The target is a DUF1878 family protein, possibly a single domain of it: MVNTLESLTEPLIRIRLELLYTELLECHPEYNQLSAETDQYFKTLRDALPDQLQHTVFLYEDAQFSLQSILERSIYIQGFKDALQLFSELQNSSI

The starting binder is a nanobody: QVQLQESGGGSVQAGGSLTLSCAASGYTKLIRKVGWFRQAPGKENEGVAAISRRSGTTTYADSVKGRFTISRDNAKDTVYLRMNSLKPEDTAIYYCASRLITNPNPNEYDYWGQGTQVTVSS

Co-folded model of the target and the binder:
Amino acid sequence: MVNTLESLTEPLIRIRLELLYTELLECHPEYNQLSAETDQYFKTLRDALPDQLQHTVFLYEDAQFSLQSILERSIYIQGFKDALQLFSELQNSSI
Amino acid sequence: QVQLQESGGGSVQAGGSLTLSCAASGYTKLIRKVGWFRQAPGKENEGVAAISRRSGTTTYADSVKGRFTISRDNAKDTVYLRMNSLKPEDTAIYYCASRLITNPNPNEYDYWGQGTQVTVSS
């Protein structure tokens, strides 16, 4: 069964995640430096692998980005739900 | 948003060479990979080559291995497809496309160029 609320909010979540990624890439030098180091380590490993494994390396990258995207969306949605729950609990406890 | 513009298409004799360019603009650091696709008349769209934006890892269709080379210049946000030893069966409209890091489906591409014609005569 399609979740109608999630379908209506999907475009907003996509836009929000793209903006957060842009901010991370522009404003977090520690992330960018670690990213660059990771890329260099990965390149060294890739270049040492035989040609028949190069396609597997490409697919590994695809899968890692897919897993990361699924996790990030799940965490973002859950953080939003947790905030709503917290507000609900604070309102009820004032009574 | 990402925009893609192909260039470098044209006509060439069999055995010749062409280099296609795909210039990206907008939020280009969000690009996970760029792929080249082609569609010949009466045929389905076919993946030709792809390159990772960050790592530079590449993949090729079997029909073009050893003849085509994909490369990137991240400073110019441009991906190139160098096509050597061209054959009449390489005749097609060539498209570049980008998959963003926010797309969980590795087989989907988020943004597409308009296409550039490559014609190889015998």

The site is helical. It includes the target's acidic Glu18, Asp39, Glu61 and Asp62, aromatic Tyr21, Phe42, Phe58 and Phe65, and polar Ser66 and Ser69, and all three CDR loops reach it. Numbering is sequential along each chain, not by an antibody scheme. Structures and outcomes alike come from a prediction model, not measurement, and may not reflect real binding.

## Trial 1: Ser52Thr

Ser52, in the binder's CDR2, hydrogen-bonds to the target's Glu61. Swap in threonine and the binder is predicted to bind much like the baseline, the best design so far, which for now is the starting one. Thr52 keeps the bond and adds packing against target Phe58 and Glu61, but binder Arg32 and Lys33 lose their contacts with Phe58, so the changes may cancel. Serine stays.

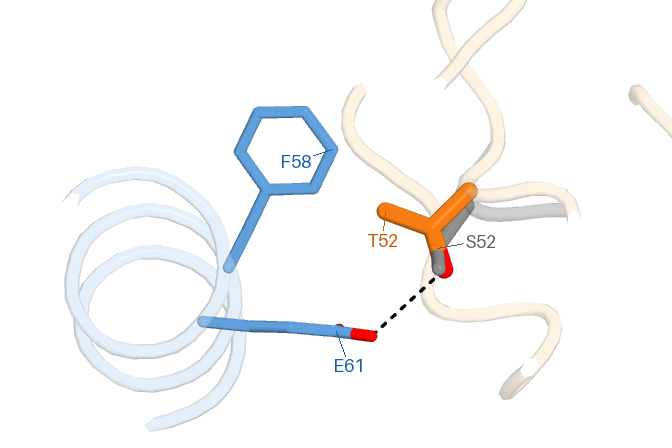
Ser52Thr beside target Phe58 and Glu61, with the old side chain gray, the new one orange and target residues blue. Dashes in these pictures mark polar contacts in a single prediction; some don't hold up in repeat predictions, and the text doesn't count them.

## Trial 2: Thr57Ser

Thr57, also in CDR2, lies against target Arg46, Val57 and Phe58 and hydrogen-bonds to Glu61. The model estimates that Thr57Ser leaves binding about the same. Serine gives up only the Val57 contact, suggesting that the methyl group contributes little. The baseline stands.

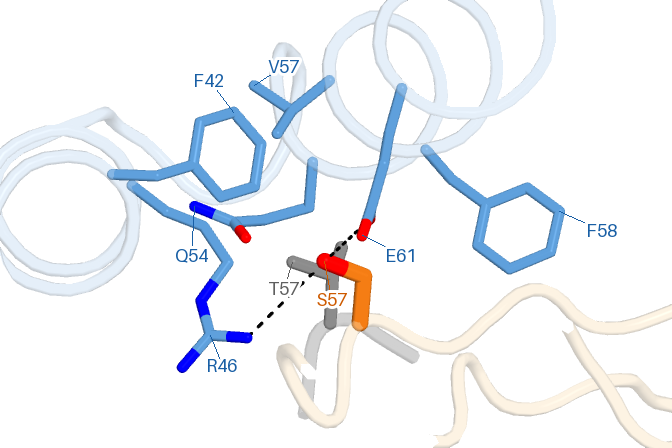
Thr57Ser near target Arg46, Val57, Phe58 and Glu61.

## Trial 3: Leu30Lys and Leu100Met

Leu30 in CDR1 rests on target Glu18 and Tyr21, and Leu100 in CDR3 also meets Glu18. Should the binder carry both swaps, its affinity is expected to fall sharply. The model cannot place it with confidence, leaving no contacts to inspect. Putting a charge where leucine covered a ring may be costly, but the swaps cannot be separated. Both are dropped.

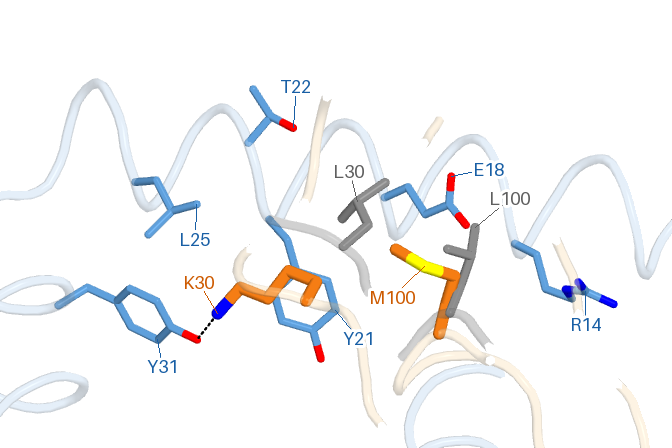
Leu30Lys and Leu100Met, with target Glu18, Tyr21 and their neighbours.

## Trial 4: Arg32Val

Arg32 in CDR1 forms salt bridges with target Glu61 and Asp62, hydrogen-bonds to the Phe58 backbone and leans on Phe65. The model says Arg32Val leaves the interface about as strong. Valine keeps only the Phe65 contact, and binder Arg54 now touches that ring too. Perhaps the loss is tolerable because binder Lys33 and Arg99 still pair with Asp62. Arginine stays.

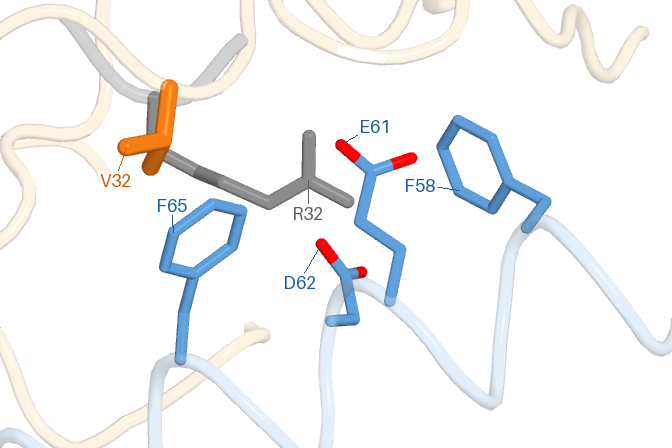
Arg32Val among target Phe58, Glu61, Asp62 and Phe65.

## Trial 5: Gly56Phe and Arg99Leu

Gly56 in CDR2 only grazes target Arg46, while Arg99 in CDR3 has a salt bridge to Asp62 and a hydrogen bond to Ser66. In this binder, the pair is predicted to boost binding, and it becomes the baseline.

Neither new side chain engages the target much. Instead, binder Arg32 shifts away from target Phe58 and Glu61 to hydrogen-bond with Ser66 and the Asp62 backbone. Removing Arg99 may relieve crowding of positive charges around Asp62, though this trial alone cannot apportion the credit.

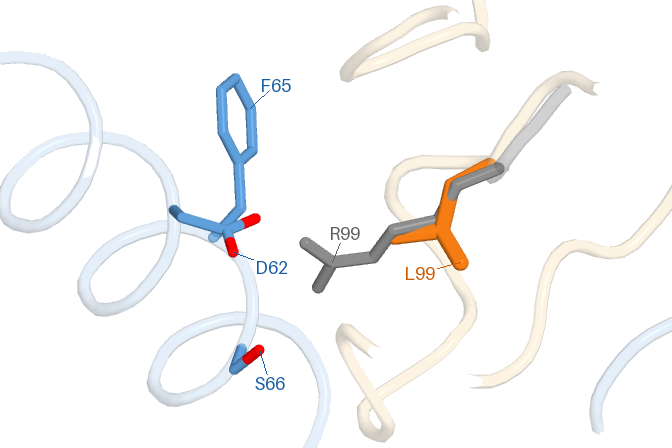
Arg99Leu beside target Asp62, Phe65 and Ser66.

## Trial 6: Pro106His

Pro106 in CDR3 now only brushes target Asp62 and Ser66. With Pro106His, the modelled complex seems just as tightly bound. Histidine is equally peripheral, which probably explains the indifference, although binder Arg32 loses its bond to the Asp62 backbone. Proline stays.

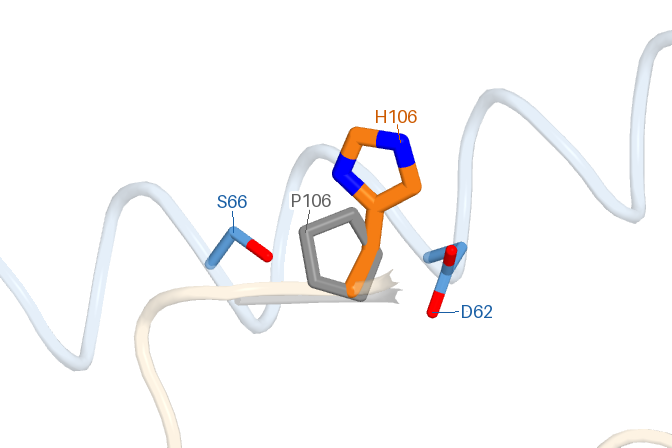
Pro106His near target Asp62 and Ser66.

## Trial 7: Arg32Lys

Binder Arg32 now holds target Asp62 by both side chain and backbone, hydrogen-bonds to Ser66 and lies on Phe65. Swap in lysine and the predicted result is a weaker binder. Only the Phe65 contact survives, so charge alone seems insufficient: arginine's broad guanidinium can bridge partners that lysine's shorter side chain misses. Valine was tolerated while Arg99 was present, suggesting that Arg32 matters more since taking over at Ser66. The swap is dropped.

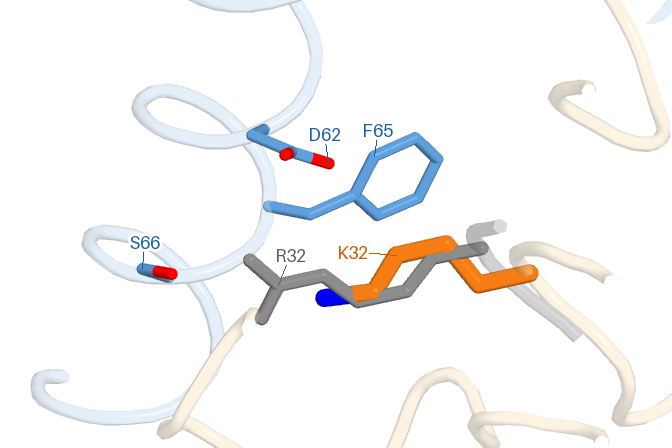
Arg32Lys facing target Asp62, Phe65 and Ser66.

## Trial 8: Phe56Gly

Binder Phe56 makes only glancing contact with target Arg46. The model estimates that returning it to glycine hardly changes binding. Glycine grazes the same residue, and binder Thr57 loses a bond to the target's Phe58 backbone. This variant differs from the start only by Arg99Leu, which points to that swap as the main source of the gain in trial 5. The baseline keeps Phe56.

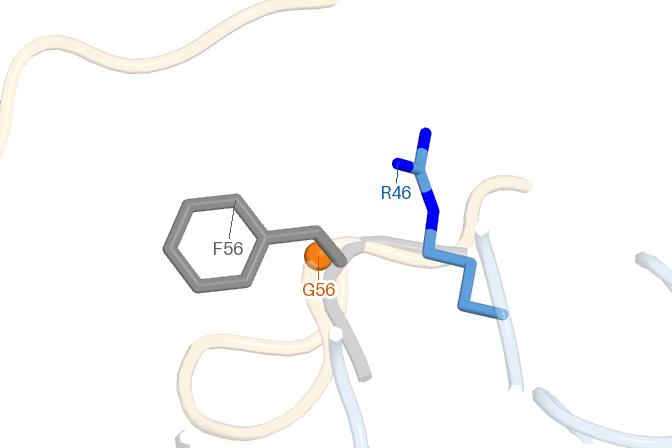
Phe56Gly next to target Arg46.

## Trial 9: Arg32Thr and Pro106Val

Binder Arg32 ties together target Asp62, Phe65 and Ser66, while Pro106 sits at the edge of that patch. Should the binder carry both swaps, its predicted affinity falls. Val106 settles against Asp62, but Thr32, like lysine, retains only Phe65. Losing the arginine's polar network is the likelier cause, though valine may contribute. Neither is kept.

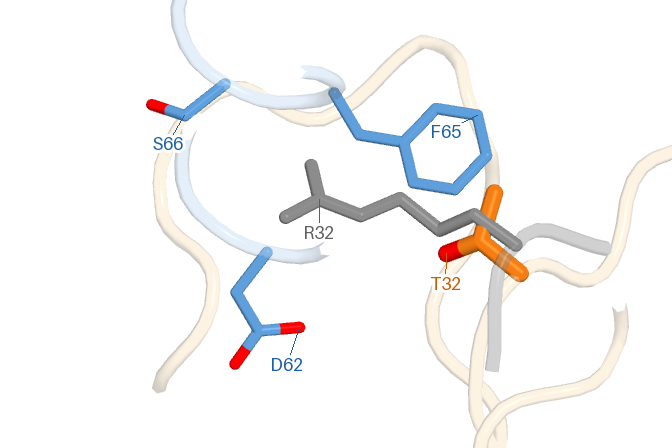
Arg32Thr with target Asp62, Phe65 and Ser66.

## Trial 10: Ser52Ala and Arg53Thr

In CDR2, Ser52 touches target Phe58 and hydrogen-bonds to Glu61, and Arg53 forms a salt bridge with Asp39. The model says the two swaps leave the interface about as strong. Ala52 fits against Phe58 and Glu61, while Thr53 scarcely reaches Glu61. Both polar links are gone, so neither appears essential, perhaps because binder Arg54 also serves these acids. The baseline is unchanged.

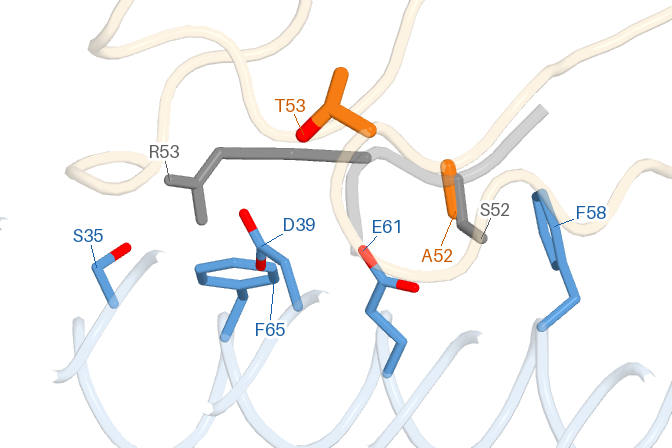
Ser52Ala and Arg53Thr near target Asp39, Phe58 and Glu61.

## Trial 11: Tyr27Phe

Tyr27 in CDR1 rests against target Thr22. In this binder, Tyr27Phe is not expected to alter binding appreciably. Phenylalanine just skims Glu18 and Thr22, and the contact it loosens is probably a minor one at the rim. Tyrosine stays.

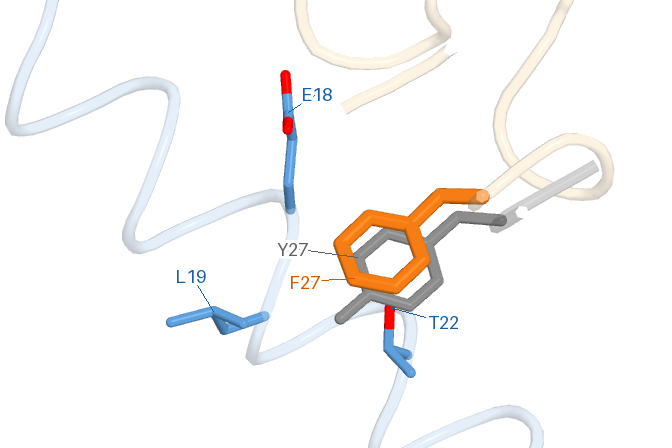
Tyr27Phe beside target Glu18, Leu19 and Thr22.

## Trial 12: Arg32Lys and Asn103Asp

Binder Arg32 bonds to target Asp62 and Ser66, and Asn103 in CDR3 lightly touches Ser69. With both swaps, the modelled complex seems far more loosely bound, and no reliable arrangement emerges. This is worse than Arg32Lys alone, so Asn103Asp appears to add to the damage, possibly by bringing negative charge to an acidic surface. Both are dropped.

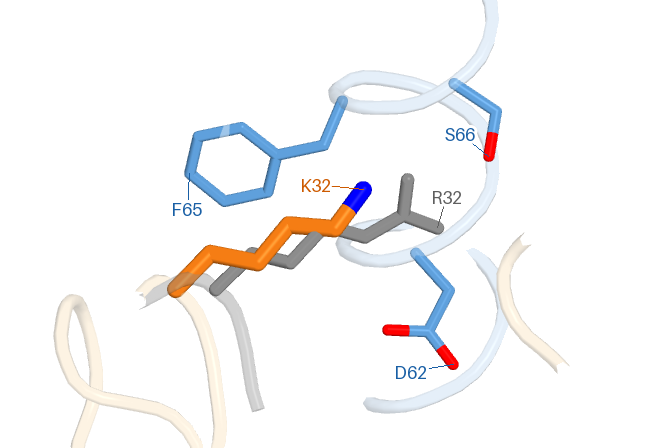
Arg32Lys shown with target Asp62, Phe65 and Ser66.

## Trial 13: Thr57Lys and Leu100Phe

Binder Thr57 sits against target Val57 and Phe58, bonding to the latter's backbone, and Leu100 contacts Glu18. Swap in lysine and phenylalanine and the binder is predicted to end up much weaker. Again its placement is too uncertain to read. A long, charged residue may not fit near target Arg46 where threonine and serine did, but the bulkier Phe100 could also be responsible. Neither carries forward.

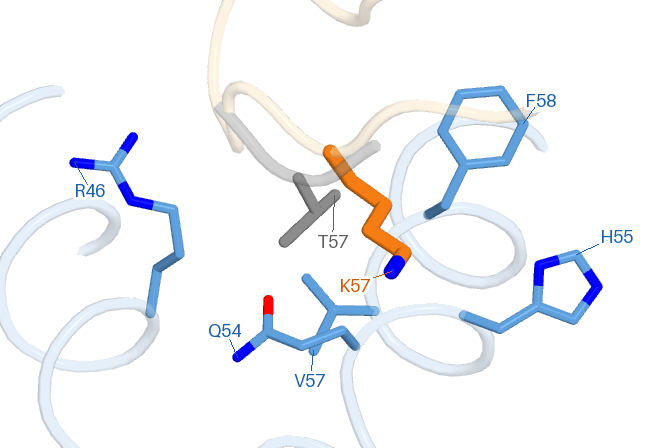
Thr57Lys among target Arg46, Gln54, His55, Val57 and Phe58.

## Trial 14: Phe56Leu and Leu100His

Binder Phe56 grazes target Arg46, and Leu100 lies on Glu18. The model estimates that this pair leaves binding essentially unchanged. Leu56 sits more firmly on Arg46, while His100 keeps only a light touch on Glu18. Position 100 evidently need not be leucine, which shifts some suspicion to Leu30Lys and Thr57Lys without clearing methionine or phenylalanine. The baseline stands.

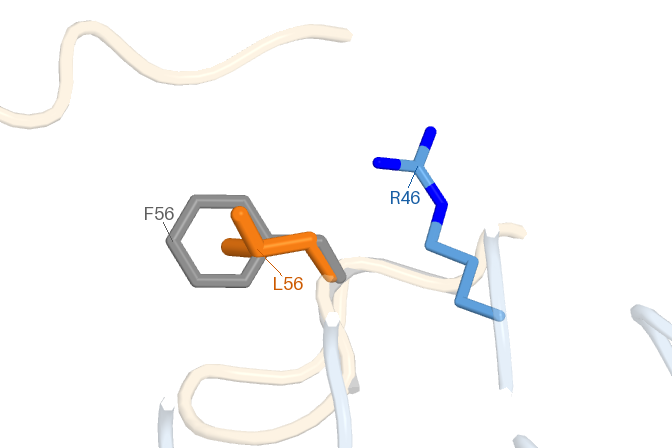
Phe56Leu next to target Arg46.

## Trial 15: Arg54Ser and Thr58Arg

Arg54 in CDR2 stretches across target Thr38, Asp39, Phe42 and Glu61, with a salt bridge to Asp39 and a backbone hydrogen bond to Glu61. Binder Thr58 hardly reaches target Phe58. Should the binder carry both swaps, its affinity is expected to fall.

It also docks differently, with Ser54 at target Glu18 and Tyr21, and Arg58 at Asp62 and Phe65. Losing one arginine anchor, gaining another that seeks a different acid, or both could drive the move. The pair is dropped.

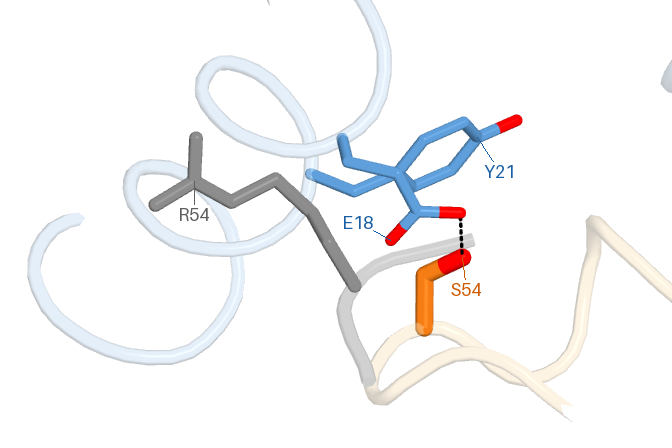
Arg54Ser with target Glu18 and Tyr21, the old binder laid onto the new pose.

## Trial 16: Tyr111Leu

Tyr111 in CDR3 just brushes target Glu18. The model says Tyr111Leu leaves the interface about as strong. Leucine makes no lasting contact, while binder Thr102 picks up target Arg14 and binder Arg54 eases off Glu61. The position seems peripheral, and tyrosine stays.

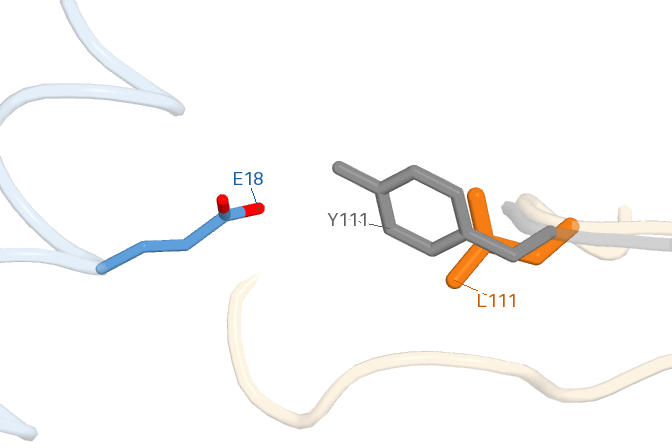
Tyr111Leu near target Glu18.

## Trial 17: Thr58Trp

Binder Thr58 is at the fringe of the interface, just within reach of target Phe58. In this binder, Thr58Trp is predicted to boost binding, and it becomes the baseline.

The indole spreads over target His55, Phe58 and Leu59, probably burying a largely nonpolar patch that threonine was too small to cover. CDR2 adjusts as well: Arg53 meets target Phe65, and Arg54 and Ser55 engage Arg46, giving up some packing on Thr38, Asp39 and Phe42.

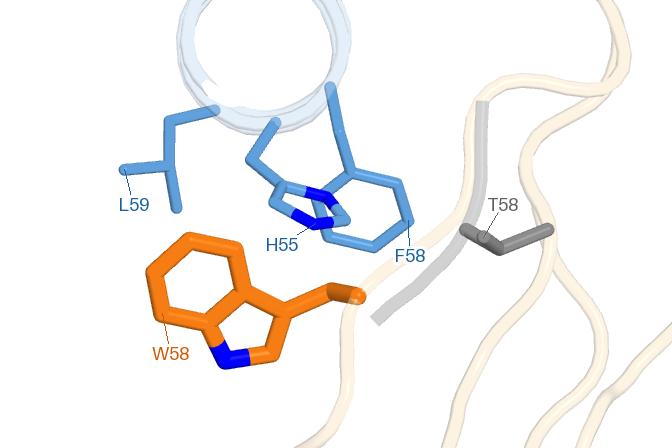
Thr58Trp with target His55, Phe58 and Leu59.

## Trial 18: Phe56Gly and Ile101Leu

In the new baseline, binder Phe56 nestles among target Phe42, Arg46, Gln54, Val57 and Phe58, and Ile101 in CDR3 contacts Tyr21 and Phe65. With both swaps, the modelled complex seems about as tightly bound. Leu101 preserves the packing on both rings. Gly56 loses nearly all its contacts, but binder Ser55 gains some with target Phe42, Arg46 and Glu61, which may compensate. Neither swap is kept.

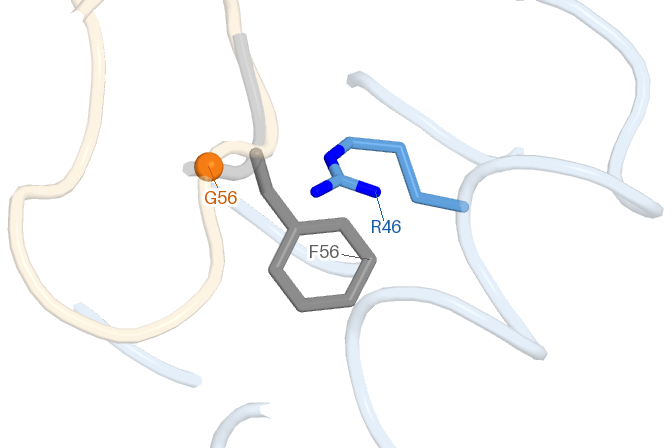
Phe56Gly near target Arg46, the old binder laid onto the new pose.

## The resulting design

The best design overall comes from trial 17 and carries Gly56Phe, Thr58Trp and Arg99Leu: QVQLQESGGGSVQAGGSLTLSCAASGYTKLIRKVGWFRQAPGKENEGVAAISRRSFTWTYADSVKGRFTISRDNAKDTVYLRMNSLKPEDTAIYYCASLLITNPNPNEYDYWGQGTQVTVSS

It is predicted to bind far better than the start, though the model is only moderately confident of the interface.

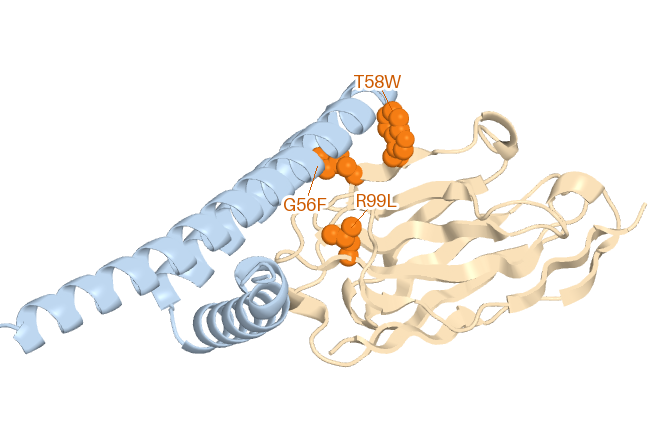
The whole final complex, target pale blue and binder pale orange, with side chains that differ from the start as orange spheres.

## What the target wants

The predictions favor a large aromatic at binder position 58, covering target His55, Phe58 and Leu59, and arginine at 32, bridging Asp62 and Ser66, paired with leucine rather than another arginine at 99. Arg54, which reaches target Asp39 and Glu61, and Leu30, on Tyr21, look worth keeping, although each was changed only in a pair. Either isoleucine or leucine at 101 covers target Tyr21 and Phe65. Binder Lys33, Thr102, Pro104 and Asp110 also hold the modelled interface but are untested.

Binder positions 27, 52, 53, 56, 106 and 111 tolerate change, and 57 accepts a small hydroxyl side chain. The predictions argue against replacing Arg32 once Arg99 is gone, even with lysine, and against aspartate at 103. More tentatively, they discourage lysine at 30 or 57 and arginine at 58. Acidic as this site is, it seems to reward well-placed arginines and nonpolar packing over positive charge as such.